Side-chain replacements in a minibinder for a MarR family regulator

The target was a MarR family transcriptional regulator from Lentilactobacillus hilgardii.

Target sequence: MAFNEDQDFIQQLAQLNHEMTDYLNHHISYPNINANNYFYLLKLLNNPNIIQNDFSSLVKLNQSTITRSVNALEKNGYLMKHAATDKRSHTLQLTESGTTAAKDISALIDDLNNNILACDPKIDVATLIQRMRQLNSPSPTSHNRLNGESA

Starting binder sequence: SDFFDDADRISRLRFDGRLSPEERERAKRRAREVMERQLEIAERAGGDQRVGGIALVALLRAIFFLATLM

Here is the predicted structure of the unmutated complex.
Amino acid sequence: MAFNEDQDFIQQLAQLNHEMTDYLNHHISYPNINANNYFYLLKLLNNPNIIQNDFSSLVKLNQSTITRSVNALEKNGYLMKHAATDKRSHTLQLTESGTTAAKDISALIDDLNNNILACDPKIDVATLIQRMRQLNSPSPTSHNRLNGESA
Amino acid sequence: SDFFDDADRISRLRFDGRLSPEERERAKRRAREVMERQLEIAERAGGDQRVGGIALVALLRAIFFLATLM
Repeated sequence: MAFNEDQDFIQQLAQLNHEMTDYLNHHISYPNINANNYFYLLKLLNNPNIIQNDFSSLVKLNQSTITRSVNALEKNGYLMKHAATDKRSHTLQLTESGTTAAKDISALIDDLNNNILACDPKIDVATLIQRMRQLNSPSPTSHNRLNGESA
Repeated sequence: SDFFDDADRISRLRFDGRLSPEERERAKRRAREVMERQLEIAERAGGDQRVGGIALVALLRAIFFLATLM
């Protein structure tokens, strides 16, 4: 059976990512917040005054990307850095503007997730998500493992 | 051409405030039909992870599109 672009798994994932990114970029209405950085605010909303290194572990991106994003969000008035007790690290805190944005964006994401879970009464999306987690969790003998090797 | 090309057009109309209620409801029904078909394909793939994986991603794309219309 010949493989074509419409049947290309990687292409389909890229299209899904583009569709989600496009939606978020159109519906997030805060300057300099977009699909690529909004989750920083949501993580800080749920983890106030976190040390920046611990925040890096939460976001799971490379350190230079996180530093640039944190610095940009601080410059734009959404968060502040404070010297930690050891004076060599920083804690991160949302400003009033950052908190307002984080709460509004959190409500947008919650509404979208609720719609996803309830979109078709004939389809149990929660169970589908569990099946997909099993597909992404390598077996104990698999290569490229996330659970069996790196936990 | 296919459903996802039309879904992109519908999404742009919705963002511009030009999606009529009738078009919105029609798009939701079509999205549900696509979701149900892709789920059936994925279930019948019988462990063929390439076929099943492609159907599952198409299902996710249809779910996301439908959620944006609700």

All structures and outcomes here were computed rather than measured in an assay.

1. Once Ile54Val/Leu60Ile/Ala67Gln was introduced into the starting binder, the first reference, the predicted interaction weakened greatly. Ile54 had rested against target Gln7 and Phe9, Leu60 against Leu16 and Met132, and Ala67 against Asn115 and Ile116. The candidate could not be placed reliably on the target. Glutamine may have crowded a site suited to alanine, but the three effects could not be separated.

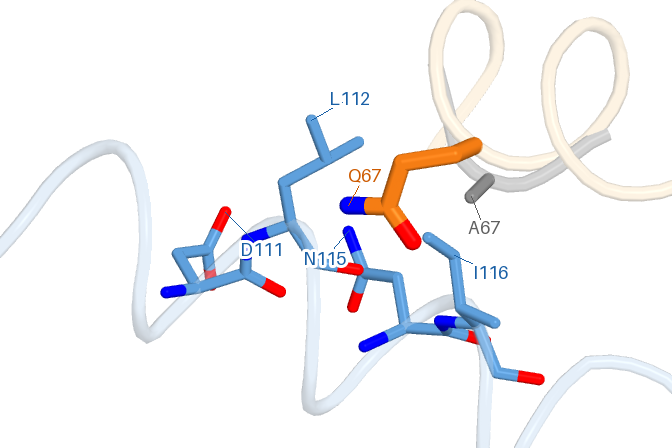
Ala67Gln overlaid on the reference pose near target Leu112, Asn115 and Ile116, with the old side chain gray, the new one orange and target residues blue. These views use one predicted model apiece and draw its polar contacts as dashes; some don't hold up in repeat predictions, and the text doesn't count them.

2. The Arg50Tyr/Arg61Val/Ile63Tyr candidate's predicted grip was far looser than the reference's. Arg50 had made no steady contact, but Arg61 had hydrogen-bonded to target Gln12 and formed a salt bridge with Glu19, while Ile63 lay against Ile116 and Cys119. No dependable binding position emerged. Valine cannot supply arginine's polar bonds, and tyrosine may have been too bulky at 63.

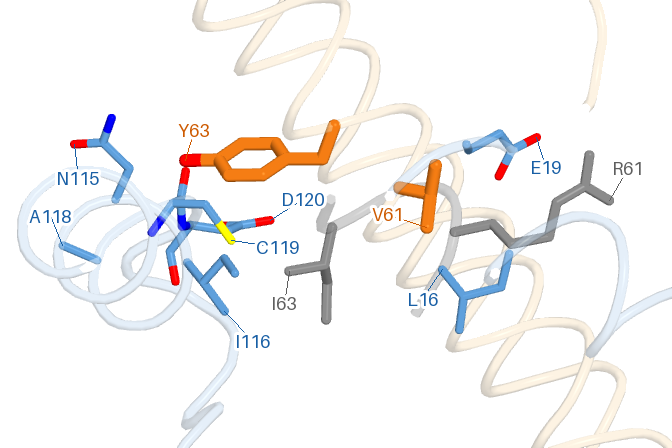
Ile63Tyr and Arg61Val overlaid on the reference pose near target Leu16, Glu19, Ile116 and Cys119.

3. Put simply, Arg32Tyr was predicted to make the binder stick less tightly. Like arginine, the tyrosine in helix 2 hydrogen-bonded to the backbone of target Cys119 and touched Asp120, so the contacts did not explain the decline. Losing a positive charge beside that aspartate was one possible cause.

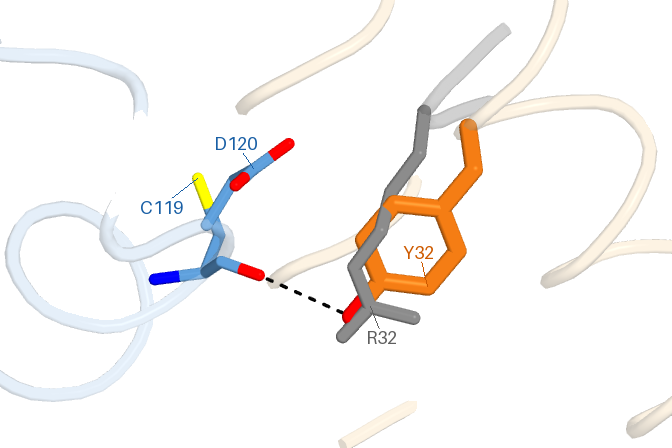
Arg32Tyr beside target Cys119 and Asp120.

4. The Arg14Met/Gly53Tyr/Phe64Ser candidate was predicted to be a far worse binder than the reference. Arg14 and Gly53 had only grazed the target, whereas Phe64 in helix 3 had nestled against target Met20, Tyr23 and Leu112. The candidate's placement was too uncertain to assign contacts. Small, polar serine would leave this hydrophobic patch uncovered, a plausible but unisolated cause.

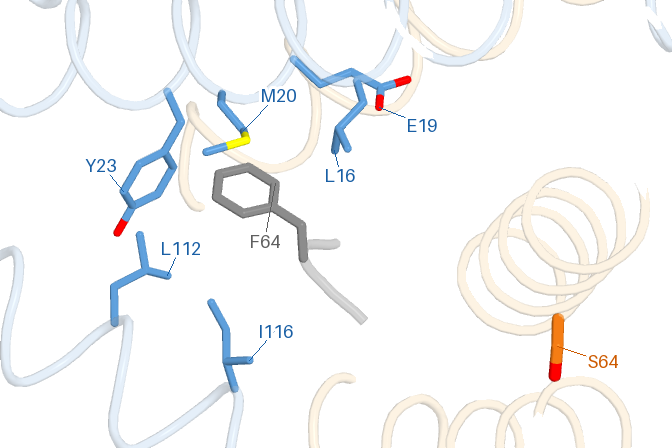
Phe64Ser overlaid on the reference pose near target Met20, Tyr23 and Leu112.

5. With Arg61Leu alone, the modelled interaction weakened sharply. Leucine still touched target Gln15, Leu16 and Glu19 but lost the Gln12 hydrogen bond and the Glu19 salt bridge. Binder Asp8 now lay near the like-charged Glu19, and binder Met35 and Leu60 lost contact with target Cys119 and Leu16, respectively. This helix 3 position evidently needed arginine's charge and hydrogen bonding as well as bulk.

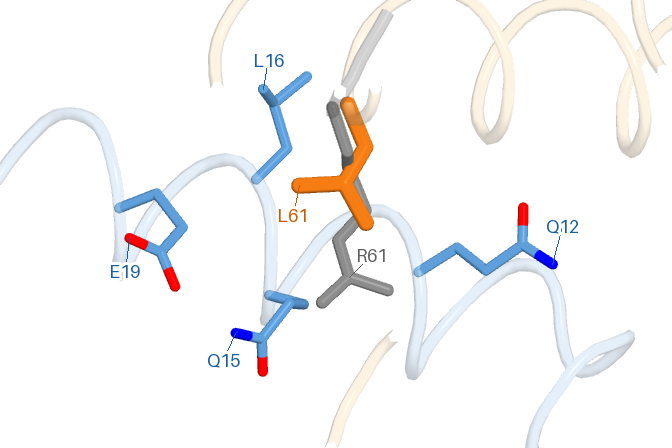
Arg61Leu among target Gln12, Gln15, Leu16 and Glu19.

6. The Phe15Trp/Arg32Tyr/Glu36Gln candidate had a looser predicted grip than before. In helix 1, tryptophan extended phenylalanine's contact with target His26 to Asp22, Tyr23 and His27. Gln36 replaced a repulsion from target Asp120 with a hydrogen bond, but Tyr32 lacked the bond to the Cys119 backbone. Arg32Tyr had been unfavorable alone and may have masked any benefit from its companions.

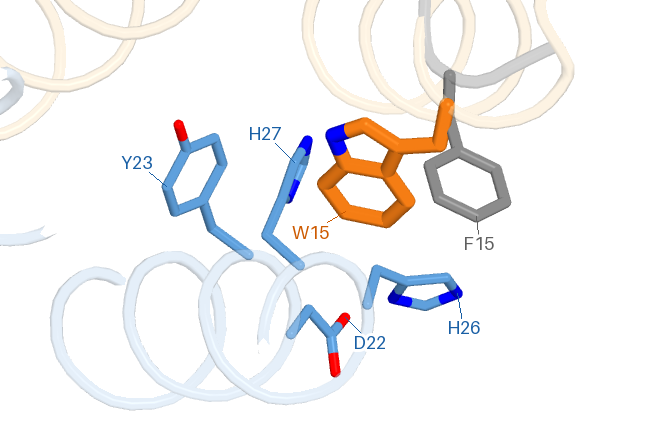
Phe15Trp beside target Asp22, Tyr23, His26 and His27.

7. Ala58Arg was predicted to make the binder stick more tightly. Alanine had made no steady contact, whereas arginine reached from helix 3 to lie against target Gln12. Its long, polar side chain probably suited this polar surface, although binder Leu60 lost contact with target Met132. The candidate became the reference.

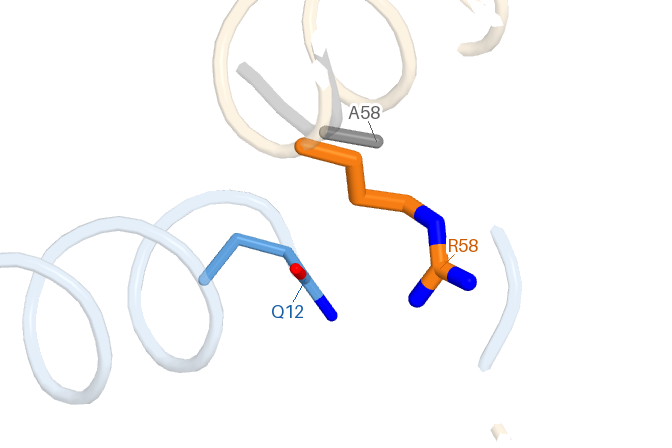
Ala58Arg beside target Gln12.

8. The Ser11Thr/Phe15Tyr/Leu66His candidate was a better predicted binder than the reference. Tyr15 kept the ring contact with target His26, added His27 and hydrogen-bonded to Asp22. Thr11 brushed that same aspartate, and His66 touched target Cys119 as leucine had, though binder Arg32 and Met70 lost interactions with this cysteine. The tyrosine hydroxyl offered a likely explanation, but was not tested alone. All three replacements were carried forward.

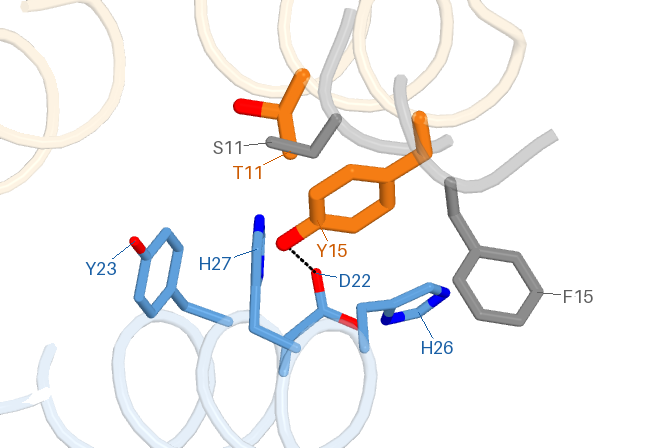
Phe15Tyr and Ser11Thr near target Asp22, Tyr23, His26 and His27.

9. After Gly53Gln, the predicted interaction remained essentially unaltered. Glutamine rested against target Phe9, which glycine had scarcely reached, and binder Arg32 regained its bond to the target's Cys119 backbone. The extra contact brought no evident benefit, and the reference kept Gly53.

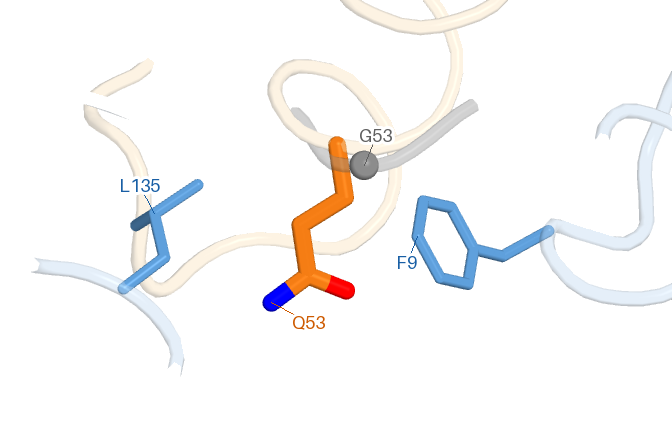
Gly53Gln near target Phe9 and Leu135.

10. The Tyr15Ala/Glu43Leu/Arg58Gly candidate's modelled grip was much looser. Ala15 still touched target His26 but lost His27 and the Asp22 hydrogen bond. Gly58 gave up the contact with target Gln12 and a salt bridge to Asp6 that arginine made in this reference. Neither residue at 43 engaged the target steadily. The truncations were thus the likelier causes, and glycine may also have destabilized helix 3.

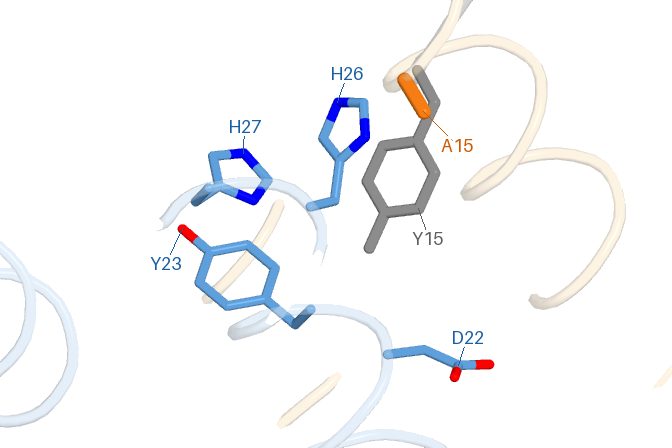
Tyr15Ala near target Asp22, Tyr23, His26 and His27.

11. Glu43Asp/Ile54Val made the binder stick more tightly in the prediction. Asp43 in helix 2 formed a salt bridge with target Arg131, which the longer glutamate had not. Val54 retained contact with target Phe9 while withdrawing from Gln7 and Asp8. The new charge pair may have supplied the gain, though neither replacement was isolated. Valine's acceptance here also suggested that Leu60Ile or Ala67Gln had undermined candidate 1. Both new residues entered the reference.

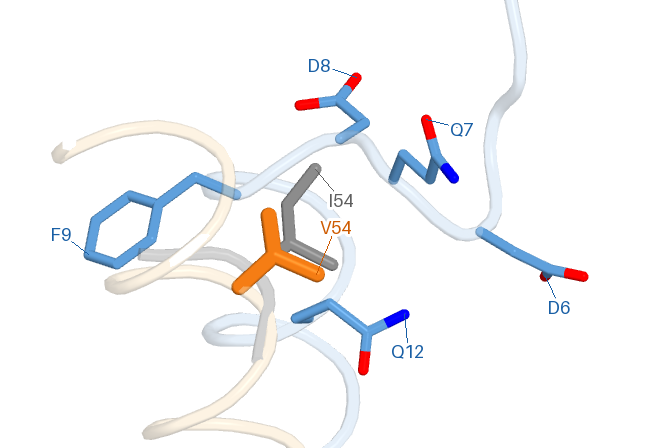
Ile54Val near target Gln7, Asp8 and Phe9.

12. The Tyr15His/Leu56Val candidate was computed to be a worse binder than the reference. His15 retained only target His26, losing Asp22 and His27, and binder Arg12 also lost its salt bridge to Asp22. Leu56 in helix 3 had touched target Leu128, Arg131 and Met132, whereas valine held none steadily. Both replacements appeared too short to preserve the old contacts, and the reference stood.

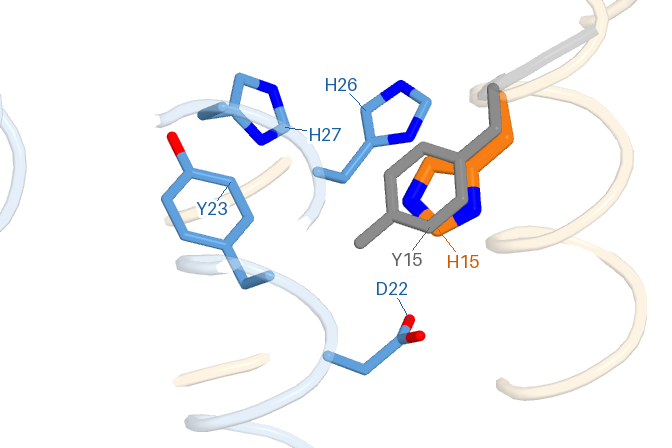
Tyr15His near target Asp22, Tyr23, His26 and His27.

13. Once Tyr15Arg/Leu60Met/Ile63Lys was introduced, the predicted interaction became far weaker. Arg15 formed a salt bridge with target Asp22, but binder Arg12 lost its own. Met60 kept target Leu16 while losing Leu128 and Met132. Lys63 hydrogen-bonded to the target backbone at Ile116 and Ile123, yet lost isoleucine's packing against Ile116. The new polar bonds probably could not repay the lost packing and the cost of placing a charge among hydrophobic residues.

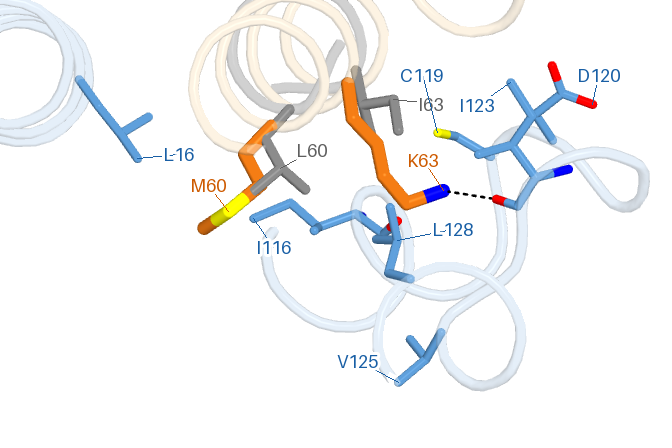
Ile63Lys and Leu60Met among target Leu16, Ile116, Cys119, Ile123 and Leu128.

14. The Gln49Arg/Arg61Ala/Ile63Ala candidate's expected grip was far looser than before. Arg49 gained only a glancing contact with target Leu135. Ala61 lost the bonds to target Gln12 and Glu19, and Ala63 hardly reached Ile116 and Cys119. A new salt bridge from binder Glu36 to target Lys122 did not compensate. The result agreed with candidate 5 on the value of Arg61, leaving the share due to Ile63Ala uncertain.

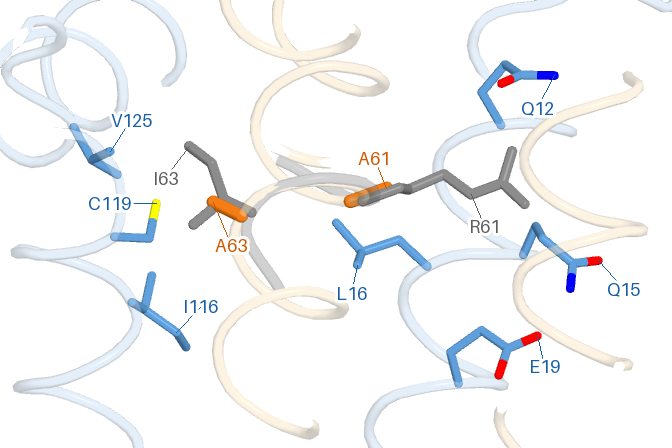
Arg61Ala and Ile63Ala near target Gln12, Leu16, Glu19, Ile116 and Cys119.

15. Met70Ser was predicted to leave the binder sticking about as before. Both residues touched target Asn115 from the binder's terminal loop, suggesting that methionine's hydrophobic length added little. The reference retained Met70.

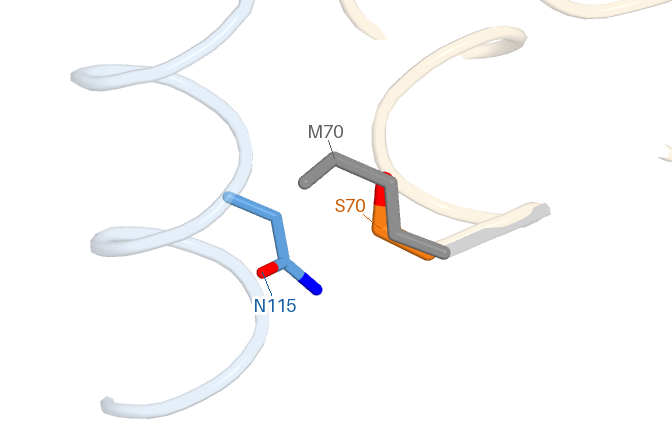
Met70Ser beside target Asn115.

16. The Leu59Phe/Ala67Ser candidate was a worse predicted binder than the reference. Phe59 kept target Leu128 and added Ile123. Ser67 preserved alanine's backbone hydrogen bond to target Asn115 and its contacts with Asn115 and Ile116. Only the contact between binder Glu36 and target Asp120 disappeared, so the contacts explained little. A bulky ring or a partly buried hydroxyl may have fitted poorly, and neither was kept.

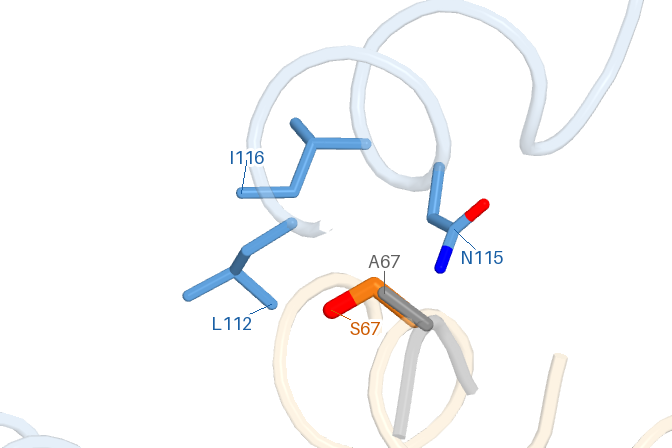
Ala67Ser near target Leu112, Asn115 and Ile116.

The best design was therefore candidate 11, carrying Ser11Thr/Phe15Tyr/Glu43Asp/Ile54Val/Ala58Arg/Leu66His. It was predicted to bind far better than the starting design, with a confidently modelled interface.

Final binder sequence: SDFFDDADRITRLRYDGRLSPEERERAKRRAREVMERQLEIADRAGGDQRVGGVALVRLLRAIFFHATLM

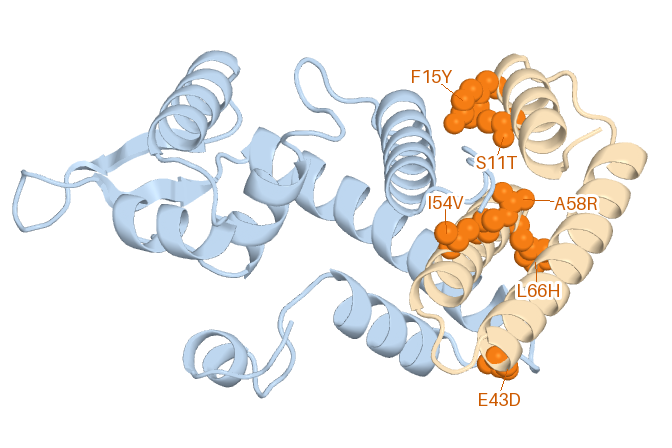
The whole final complex, with the target pale blue, the binder pale orange and side chains that differ from the start shown as orange spheres.

Against this target, the predictions favored a hydrophobic face on binder helix 3. Val54 and Val57 met target Phe9, Leu56, Leu59 and Leu60 gathered around target Leu128, and Ile63 covered target Ile116 and Cys119. The ring of Phe64 lay against target Met20, Tyr23 and Leu112, with small Ala67 beside target Asn115. Evidence for these choices came from modelled contacts and combined replacements, so their individual contributions remained uncertain.

Around that face, the predictions favored well-matched polar side chains. Single replacements supported arginine at binder position 61, facing target Gln12 and Glu19, at 58, beside Gln12, and at 32, near Cys119 and Asp120. Combined replacements supported tyrosine at 15, spanning target Asp22, His26 and His27, and aspartate at 43, opposite target Arg131. Positions 53 and 70 tolerated glutamine and serine, respectively, without gain.

The predictions argued against removing Arg61 and, less directly, against shortening Tyr15, Leu56 or Phe64, or putting charge or a very different size at 63. They also gave no reason to pursue extra contacts for their own sake, since several candidates gained contacts without improving.